Target: Phage virion morphogenesis family protein (the sequence may be one domain of it).

Target sequence: MDINGLVNKITNDVAVELNEEYKRNFERKAFFDQAWPVSKFKNAKGSAMMRTGALRRSIKYNVVTGMITWSSSLPYAKINNEGGEITVTVQMQKFFWAMYYKAAGAITTKKDGSASKSKKNERLTGEAGQWKALALKKVGSKIKITKRQFIGNHPQVTVIVKKHADNHLHIIDSYIKNHLRR

Starting binder, a nanobody numbered sequentially along its chain: QVQLVESGGGLVQAGGSLRLSCAASGSPTNEIRMGWYRQAPGKERELVAAITYRGYTMYADSVKGRFTISRDNAKNTVYLQMNSLKPEDTAVYYCNFISFKMGSERFLVLDYWGKGTPVTVSS

Predicted complex (target, then binder):
Amino acid sequence: MDINGLVNKITNDVAVELNEEYKRNFERKAFFDQAWPVSKFKNAKGSAMMRTGALRRSIKYNVVTGMITWSSSLPYAKINNEGGEITVTVQMQKFFWAMYYKAAGAITTKKDGSASKSKKNERLTGEAGQWKALALKKVGSKIKITKRQFIGNHPQVTVIVKKHADNHLHIIDSYIKNHLRR
Amino acid sequence: QVQLVESGGGLVQAGGSLRLSCAASGSPTNEIRMGWYRQAPGKERELVAAITYRGYTMYADSVKGRFTISRDNAKNTVYLQMNSLKPEDTAVYYCNFISFKMGSERFLVLDYWGKGTPVTVSS
């Protein structure tokens, strides 16, 4: 197995384990050992852009030789990871309204037109309300997004990478020794 | 940015010894493997010795028992102790580091090469 084959195997094994560890950060409510800020009563804990289930499900990765790239299907994933402030634009309002209608449209109703009482409908009603609250913010207003890092560099990344590198370096070394013994 | 700096090369008589050093200049790197390669005139570059971050070593058959690779983890430096030198060891010796980098959304495996340090072994 050549060096490119070794790099591919290391990269693939790192991608699998590191992606699982990044998703576990949502269960830890921490970036490995760095706890996320604790939500307070005034904090919009249920804000639609801060919902951890959606963020966790949105994480994707792509692997090519010697490279792993993470991405998200959610346009607000990066600001959650880094923290910061966004300024409401017309295009963002359109996105917030679209998400409101998507959540509201999924609510099931009784024959009289009222919403059925279920845990799913309660969640959707809360989510729709959160998207509507965002959509009603004036253009130019600011939204502060608390940093809740789930992807990035950390000393544990080094531990994971070196573990997989060692595993495959032994395989390559064994192959070279077997072919050099002649 | 990151450069590998070799030192310790030169002219030596057969049977003599040299110690090569290679250190990364600039930002620290996350090294996985360090190694020494050599290239004699008209020949292909060949692996001489390698060492992993955990200390596992390997050597070309032509240098086993004569050369010793070692590393100083604190300095990100790799050494090649060359004893019982022969004229056929005459070459340019290149340092190689394999490392990785994790950015905000991208992980990379990287390899670096030094400019080389010439070693001449006279008979």

Every structure and every verdict below comes from a structure prediction model's confidence in the interface, not from a laboratory measurement, so whether any of these designs really binds is unknown.

## Variant 1: Arg54Tyr + Phe107Glu

What happens when two contact residues change together? In the starting design, the current lead, the binder's Arg54 in CDR2 forms a salt bridge with the target's helical Asp166. Phe107 in CDR3 lies against the target's Val14, Ile68, Trp70 and Val161, and its backbone hydrogen-bonds with the backbone of strand residue Ile68.

Result: The pair is strongly disfavored by the calculation, and the starting design remains the lead. The model settles on no trustworthy pose, so no new contacts can be read. With both residues changed at once, neither mutation can be singled out.

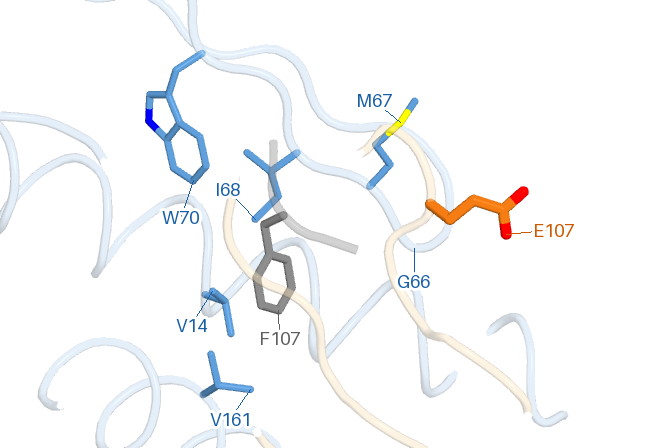
Phe107Glu from the double variant, laid onto the earlier design's pose, with the old side chain gray, the new one orange and the target's Val14, Ile68, Trp70 and Val161 among the residues in blue. Throughout, dashed lines are the polar contacts of just the one model drawn; the discussion ignores those that don't recur across predictions.

## Variant 2: Phe107Glu

What does the glutamate do by itself? Arg54 stays in place here, and only Phe107 changes, giving up an aromatic side chain that sits among the target's Val14, Ile68, Trp70 and Val161.

Result: The calculation strongly disfavors this single mutation too, and the lead is unchanged. Again no reliable pose emerges. The likely reason is charge: glutamate brings a negative group to a largely hydrophobic patch. This one change is enough for a large predicted loss, though what Arg54Tyr adds remains unknown.

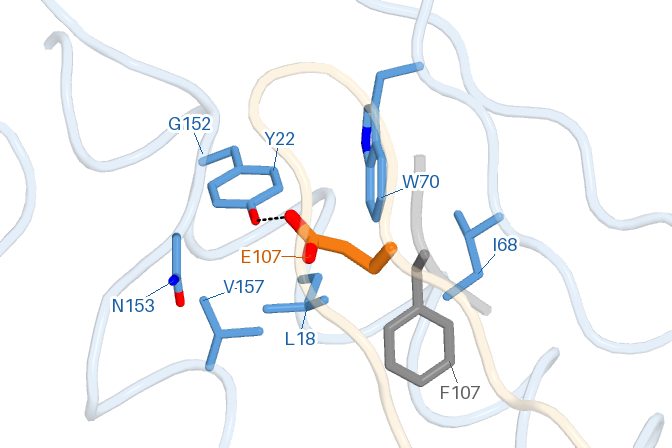
Phe107Glu, shown with the target's Leu18, Ile68, Trp70 and Val157 among the neighboring residues.

## Variant 3: Phe107Pro

Can an uncharged but rigid residue serve at position 107? Proline replaces the same Phe107, whose backbone pairs with Ile68 while its ring covers hydrophobic target residues.

Result: Proline is strongly disfavored, and the current lead stands. There is no dependable pose from which to read contacts. Proline lacks the backbone N-H that other residues have, so it may fit poorly where the chain pairs with a target strand.

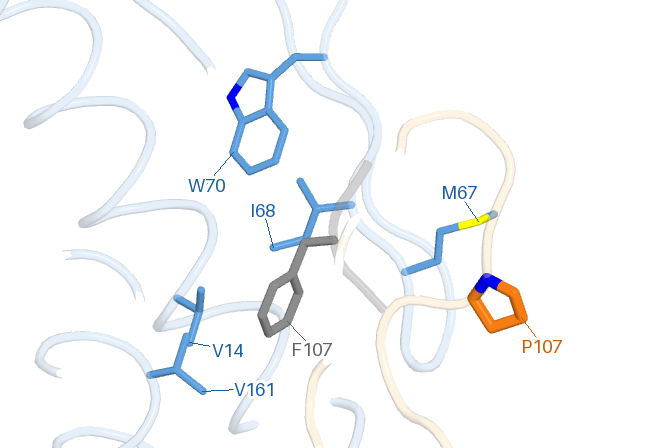
Phe107Pro, laid onto the earlier design's pose, with the target's Val14, Ile68, Trp70 and Val161.

## Variant 4: Phe100Lys

Would a long, charged side chain do the work of an aromatic one at position 100? In the lead, Phe100 in CDR3 rests against Thr158 and Val161 on a target helix.

Result: The calculation disfavors the mutation, and the lead is kept. Lys100 still reaches Thr158 and Val161 and even gains a hydrogen bond to Thr158. Nearby, Phe107 picks up Val157 while Met102 loses it. The added bond may not repay the exchange of a hydrophobic ring for a charged chain beside Val161.

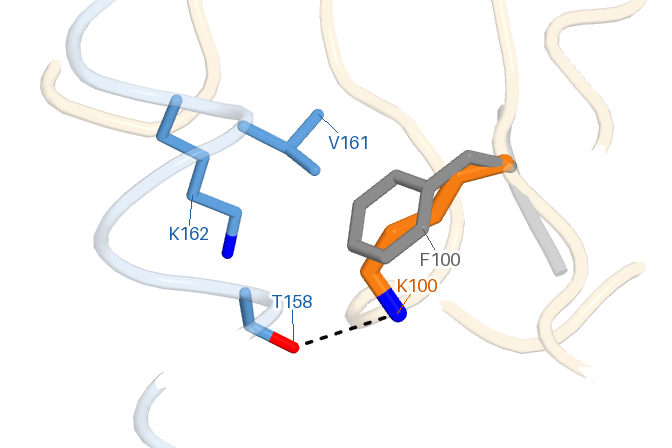
Phe100Lys, with the target's Thr158, Val161 and Lys162.

## Variant 5: Arg106Tyr + Phe107Tyr

How does a pair of neighboring tyrosines fare in CDR3? Arg106 touches the target's Met67, and Phe107 holds the hydrophobic and backbone contacts already described.

Result: This pair is strongly disfavored, so nothing carries forward. The model offers no trustworthy pose, and so no contacts to explain the drop. Tyr107 keeps an aromatic ring but adds a polar hydroxyl, which may suit the hydrophobic surroundings poorly. The effect of Tyr106 cannot be separated from it.

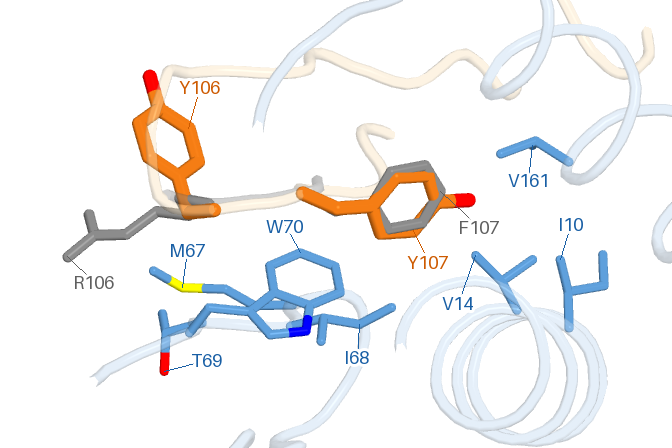
Phe107Tyr and Arg106Tyr, with the target's Val14, Met67, Ile68, Trp70 and Val161 among the residues drawn.

## Variant 6: Thr52Ser

Does removing one methyl group matter in CDR2? Thr52 of the lead lies against Leu169 on a target helix.

Result: The smaller residue is favored by the calculation, and Thr52Ser becomes part of the current lead. Ser52 gives up the contact with Leu169 and forms a hydrogen bond to Asp166. Trading a hydrophobic touch for a polar link to a charged residue is a plausible reason for the gain.

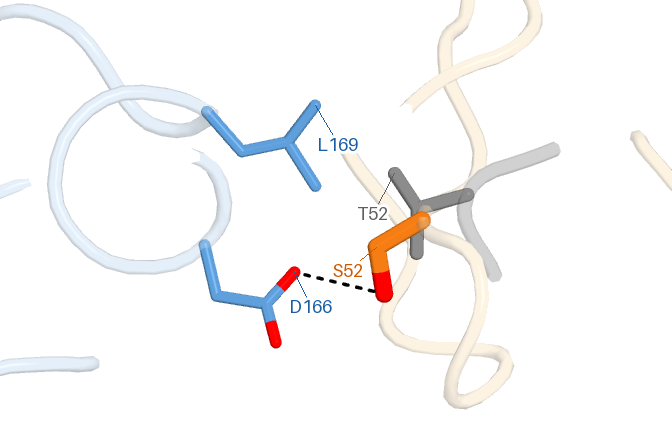
Thr52Ser, with the target's Asp166 and Leu169.

## Variant 7: Met102Tyr

Can a larger aromatic residue replace methionine at position 102? Met102 in CDR3 touches five target residues: Tyr22, Trp70, Gly152, Asn153 and Val157.

Result: Tyrosine is disfavored, and the lead stays as it was. Yet Tyr102 keeps all five contacts and adds a hydrogen bond to Tyr22, while Phe107 gains Val157. The contacts therefore do not explain the loss. A bulkier, stiffer side chain may simply fit this crowded spot less well.

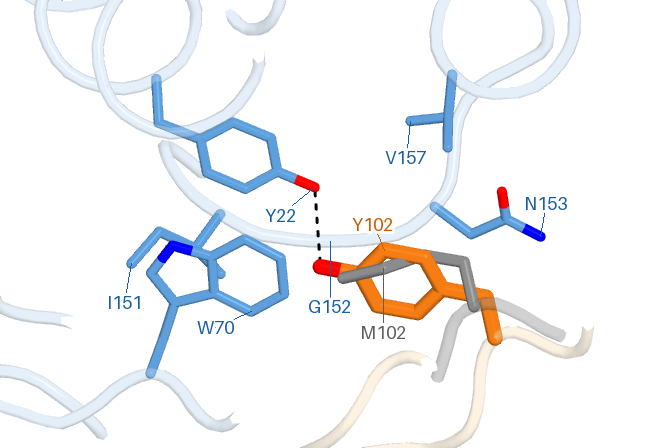
Met102Tyr, with the target's Tyr22, Trp70, Gly152, Asn153 and Val157 among the residues drawn.

## Variant 8: Phe107Leu

What if position 107 stays hydrophobic but loses its ring? Phe107 still contacts Val14, Ile68, Trp70 and Val161 in the current lead, with its backbone bonded to Ile68.

Result: Leucine is favored, and Phe107Leu joins Thr52Ser in the lead. Leu107 keeps the backbone hydrogen bond and its contacts with Ile68 and Trp70, but no longer reaches Val14 or Val161. Elsewhere, the binder's Asp111 now touches Ile3. A compact hydrophobic side chain may suit this site better than a large ring.

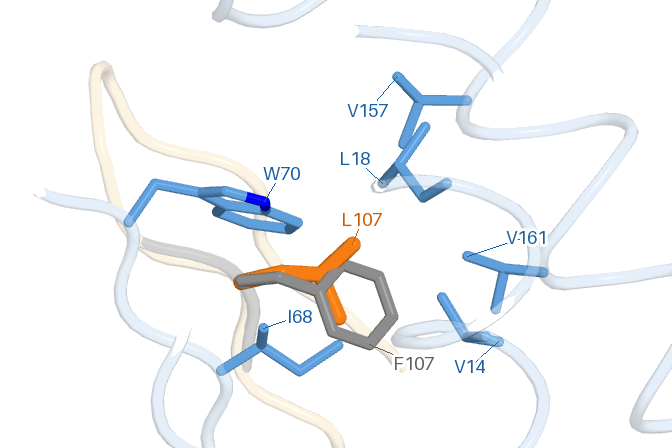
Phe107Leu, with the target's Val14, Ile68, Trp70 and Val161 among the residues drawn.

## Variant 9: Asn96Lys

Is there room for a positive charge at the start of CDR3? Asn96 touches Ile3 on a target helix.

Result: The calculation strongly disfavors lysine, and the lead is retained. The whole pose shifts: Lys96 only grazes the target's Arg181, Ile98 loses Ile3 and Leu6, and Ser52 loses its packing against Asp166. Placing lysine near arginine, another positive residue, may contribute.

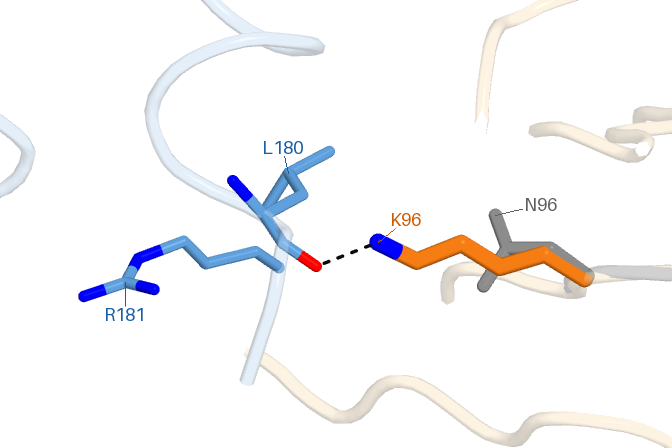
Asn96Lys, with the old binder laid onto the new pose and the target's Leu180 and Arg181 drawn.

## Variant 10: Val109Leu

Does a slightly longer hydrophobic side chain help at position 109? Val109 in CDR3 touches Val7 and Thr11 on a target helix, and its backbone hydrogen-bonds with that of Gly66 in a loop.

Result: The mutation is neither favored nor disfavored, so the lead keeps Val109. Leu109 holds the backbone bond and also reaches Ile10 and Gly66. Meanwhile Ser52, Ile98 and Asp111 lose contacts with Asp166, Leu6 and Ile3 respectively. These gains and losses may cancel.

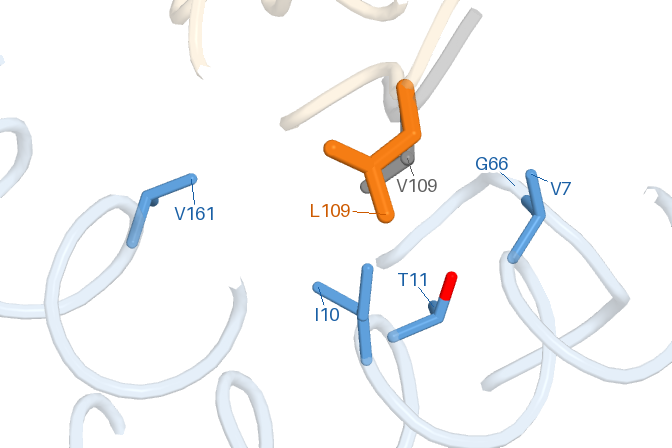
Val109Leu, with the target's Val7, Ile10, Thr11, Gly66 and Val161.

## Variant 11: Tyr53Leu

What does position 53 need beside a lysine? Tyr53 in CDR2 rests against Lys162 on a target helix.

Result: Leucine is strongly disfavored, and the lead does not change. Leu53 still touches Lys162. Ser52 loses packing against Asp166 and Asp111 loses Ile3, but Val109Leu shows the same two losses without a penalty, so they hardly explain the drop. One possibility is that a purely hydrophobic side chain suits the charged lysine poorly.

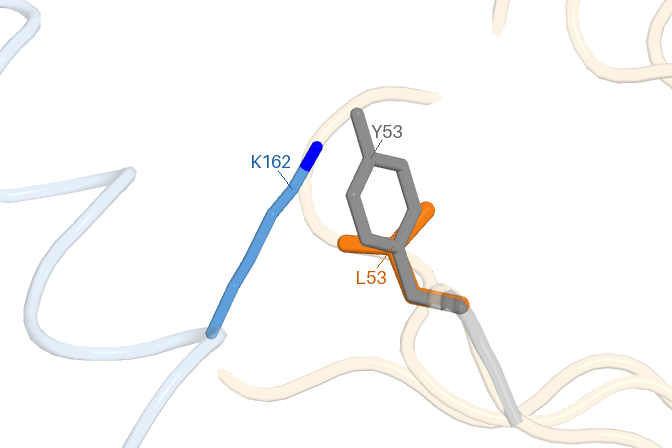
Tyr53Leu, with the old binder laid onto the new pose and the target's Lys162 drawn.

## Variant 12: Tyr56Ile

Can a branched hydrophobic residue stand in for tyrosine at position 56? Tyr56 in CDR2 contacts the target's Asp166 and His170.

Result: The change is strongly disfavored, and Tyr56 stays in the lead. Ile56 makes only slight contact with Asp166 and Leu169. Met58 loses Leu169 and Ile172, and Ser52 loses packing against Asp166, while Arg33 gains Leu169. Isoleucine lacks tyrosine's ring and hydroxyl, which may leave it little to offer these polar neighbors.

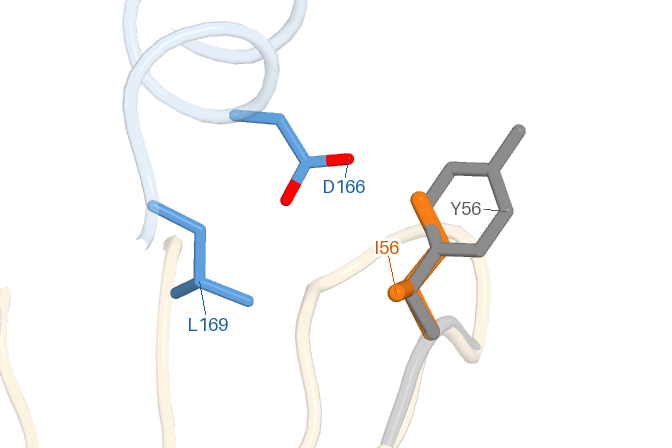
Tyr56Ile, with the old binder laid onto the new pose and the target's Asp166 and Leu169 drawn.

## Variant 13: Tyr53Ser + Val109Leu

How does a small polar residue at 53 fare when leucine returns at 109? In the lead, Tyr53 touches Lys162, and Val109 touches Val7 and Thr11 with its backbone bonded to Gly66.

Result: Together the two are favored, and both enter the current lead. Ser53 still meets Lys162, and Leu109 again adds Ile10 and Gly66. Ser52, Ile98 and Asp111 lose the same contacts as with Val109Leu alone. Since that single mutation brings no predicted gain, Ser53 may matter, but it is not tested separately and the pair may act jointly.

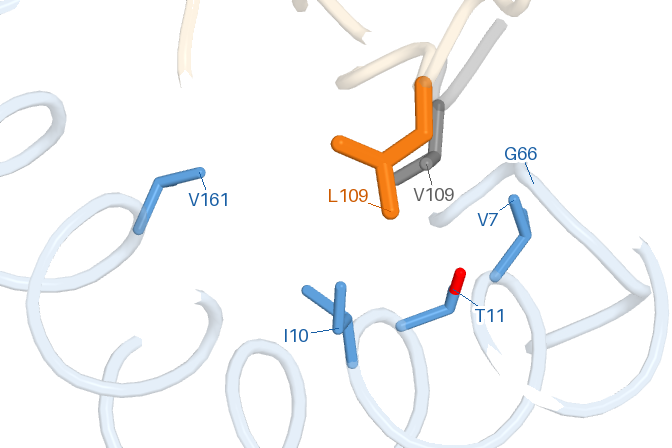
Val109Leu from the double variant, with the target's Val7, Ile10, Thr11, Gly66 and Val161.

## Variant 14: Ser52Phe

What if position 52 becomes large and aromatic? Ser52 in the lead hydrogen-bonds to Asp166.

Result: Phenylalanine is strongly disfavored, and Ser52 remains. Phe52 lies against Ala165 and Leu169 but has no hydrogen bond to Asp166. Tyr56 also loses Asp166, and the binder's Trp113 loses Ile3. A bulky side chain that cannot hydrogen-bond appears to be a poor exchange here.

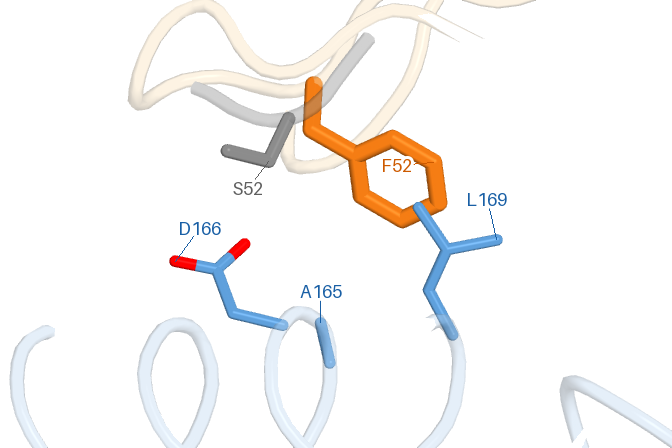
Ser52Phe, with the target's Ala165, Asp166 and Leu169.

## Variant 15: Arg54Ser

Is the full charge at position 54 needed? Arg54 forms a salt bridge with Asp166.

Result: The calculation sees no real difference, and the lead keeps Arg54. Ser54 replaces the salt bridge with a hydrogen bond to the same aspartate. Preserving a polar link may be enough at this position.

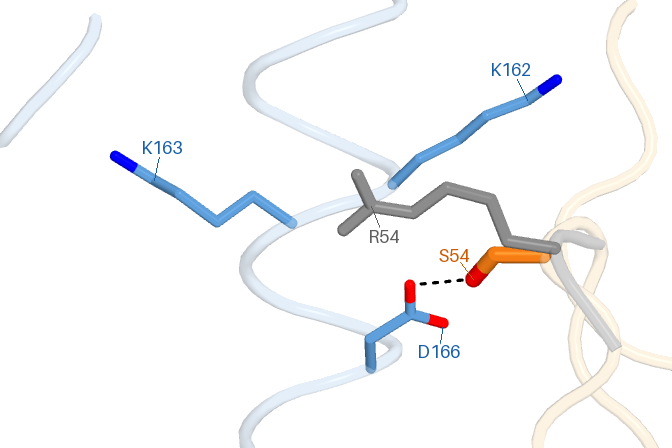
Arg54Ser, with the target's Lys162, Lys163 and Asp166.

## Variant 16: Leu108Thr

How much does the hydrophobic side chain at 108 contribute? Leu108 in CDR3 touches Met67 on a target strand.

Result: Threonine is predicted to be about as good as leucine, and the lead is unchanged. Thr108 makes only faint contact with Gly66 and Met67. The computed interface seems to depend little on this side chain.

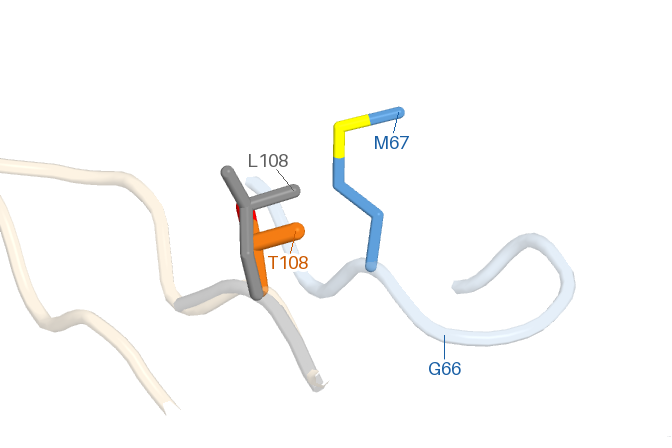
Leu108Thr, with the target's Gly66 and Met67.

## Variant 17: Arg106Asn

Can a shorter, neutral residue replace Arg106, which touches Met67?

Result: The mutation is neither favored nor disfavored, and Arg106 stays. Asn106 lightly meets Ile68, Thr69 and Trp70, while the neighboring Glu105 gains a salt bridge with the target's Lys78. That new charge pairing may offset the lost contact with Met67.

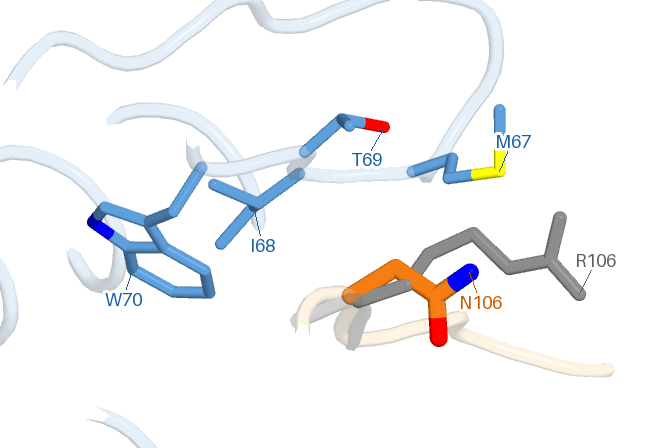
Arg106Asn, with the target's Met67, Ile68, Thr69 and Trp70.

## Variant 18: Leu109Ile

Does the shape of the hydrophobic side chain matter at 109? Leu109 touches Val7, Ile10, Thr11 and Gly66, with its backbone bonded to Gly66.

Result: Isoleucine scores level with leucine in the calculation, and the lead keeps Leu109. Every listed contact, including the backbone bond, is retained. The two residues are equal in size and both hydrophobic, which fits the lack of change.

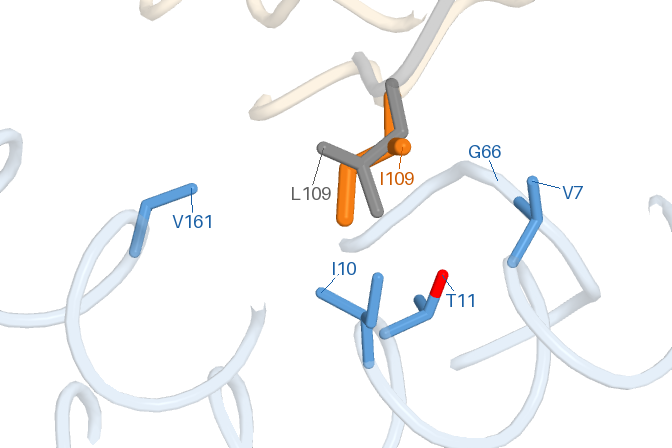
Leu109Ile, with the target's Val7, Ile10, Thr11, Gly66 and Val161.

## The overall best design

The best design carries Thr52Ser, Tyr53Ser, Phe107Leu and Val109Leu. Compared with the starting design, it is strongly favored by the calculation, and its predicted interface is confident.

Best binder sequence: QVQLVESGGGLVQAGGSLRLSCAASGSPTNEIRMGWYRQAPGKERELVAAISSRGYTMYADSVKGRFTISRDNAKNTVYLQMNSLKPEDTAVYYCNFISFKMGSERLLLLDYWGKGTPVTVSS

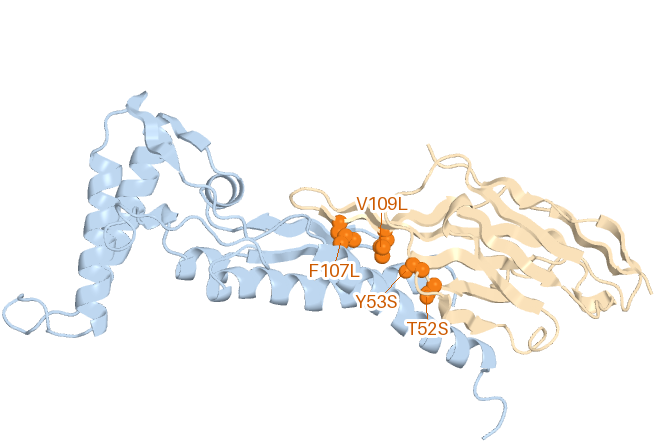
The whole complex, with the target pale blue, the binder pale orange and the side chains that differ from the start shown as orange spheres.

## What this target wants from a binder

The predictions favor a CDR3 that pairs its backbone with the target's Gly66, Ile68 and Trp70 and sets hydrophobic side chains around them. Position 107 is the most sensitive of those tested: leucine is preferred to phenylalanine, while glutamate and proline are to be avoided. Tyrosine there also looks poor, though it is tried only alongside Arg106Tyr. At 109, valine, leucine and isoleucine all appear workable. Met102 is preferred to tyrosine and Phe100 to lysine, even though both replacements gain a hydrogen bond. A new bond alone does not promise a better design.

CDR2 faces a more polar helix surface around Asp166 and Lys162. Here the predictions favor a small hydrogen-bonding serine at 52, and disfavor bulky phenylalanine. Tyrosine at 56 is preferred to isoleucine. At 53 leucine is best avoided; serine looks promising, but its benefit is entangled with Val109Leu. Position 54 accepts either arginine or serine, both of which keep a polar link to Asp166.

Some positions leave room to vary. Arg106 can become asparagine and Leu108 can become threonine with little predicted cost. Position 96 is less forgiving, at least toward lysine, which comes with a shifted pose and a large predicted loss.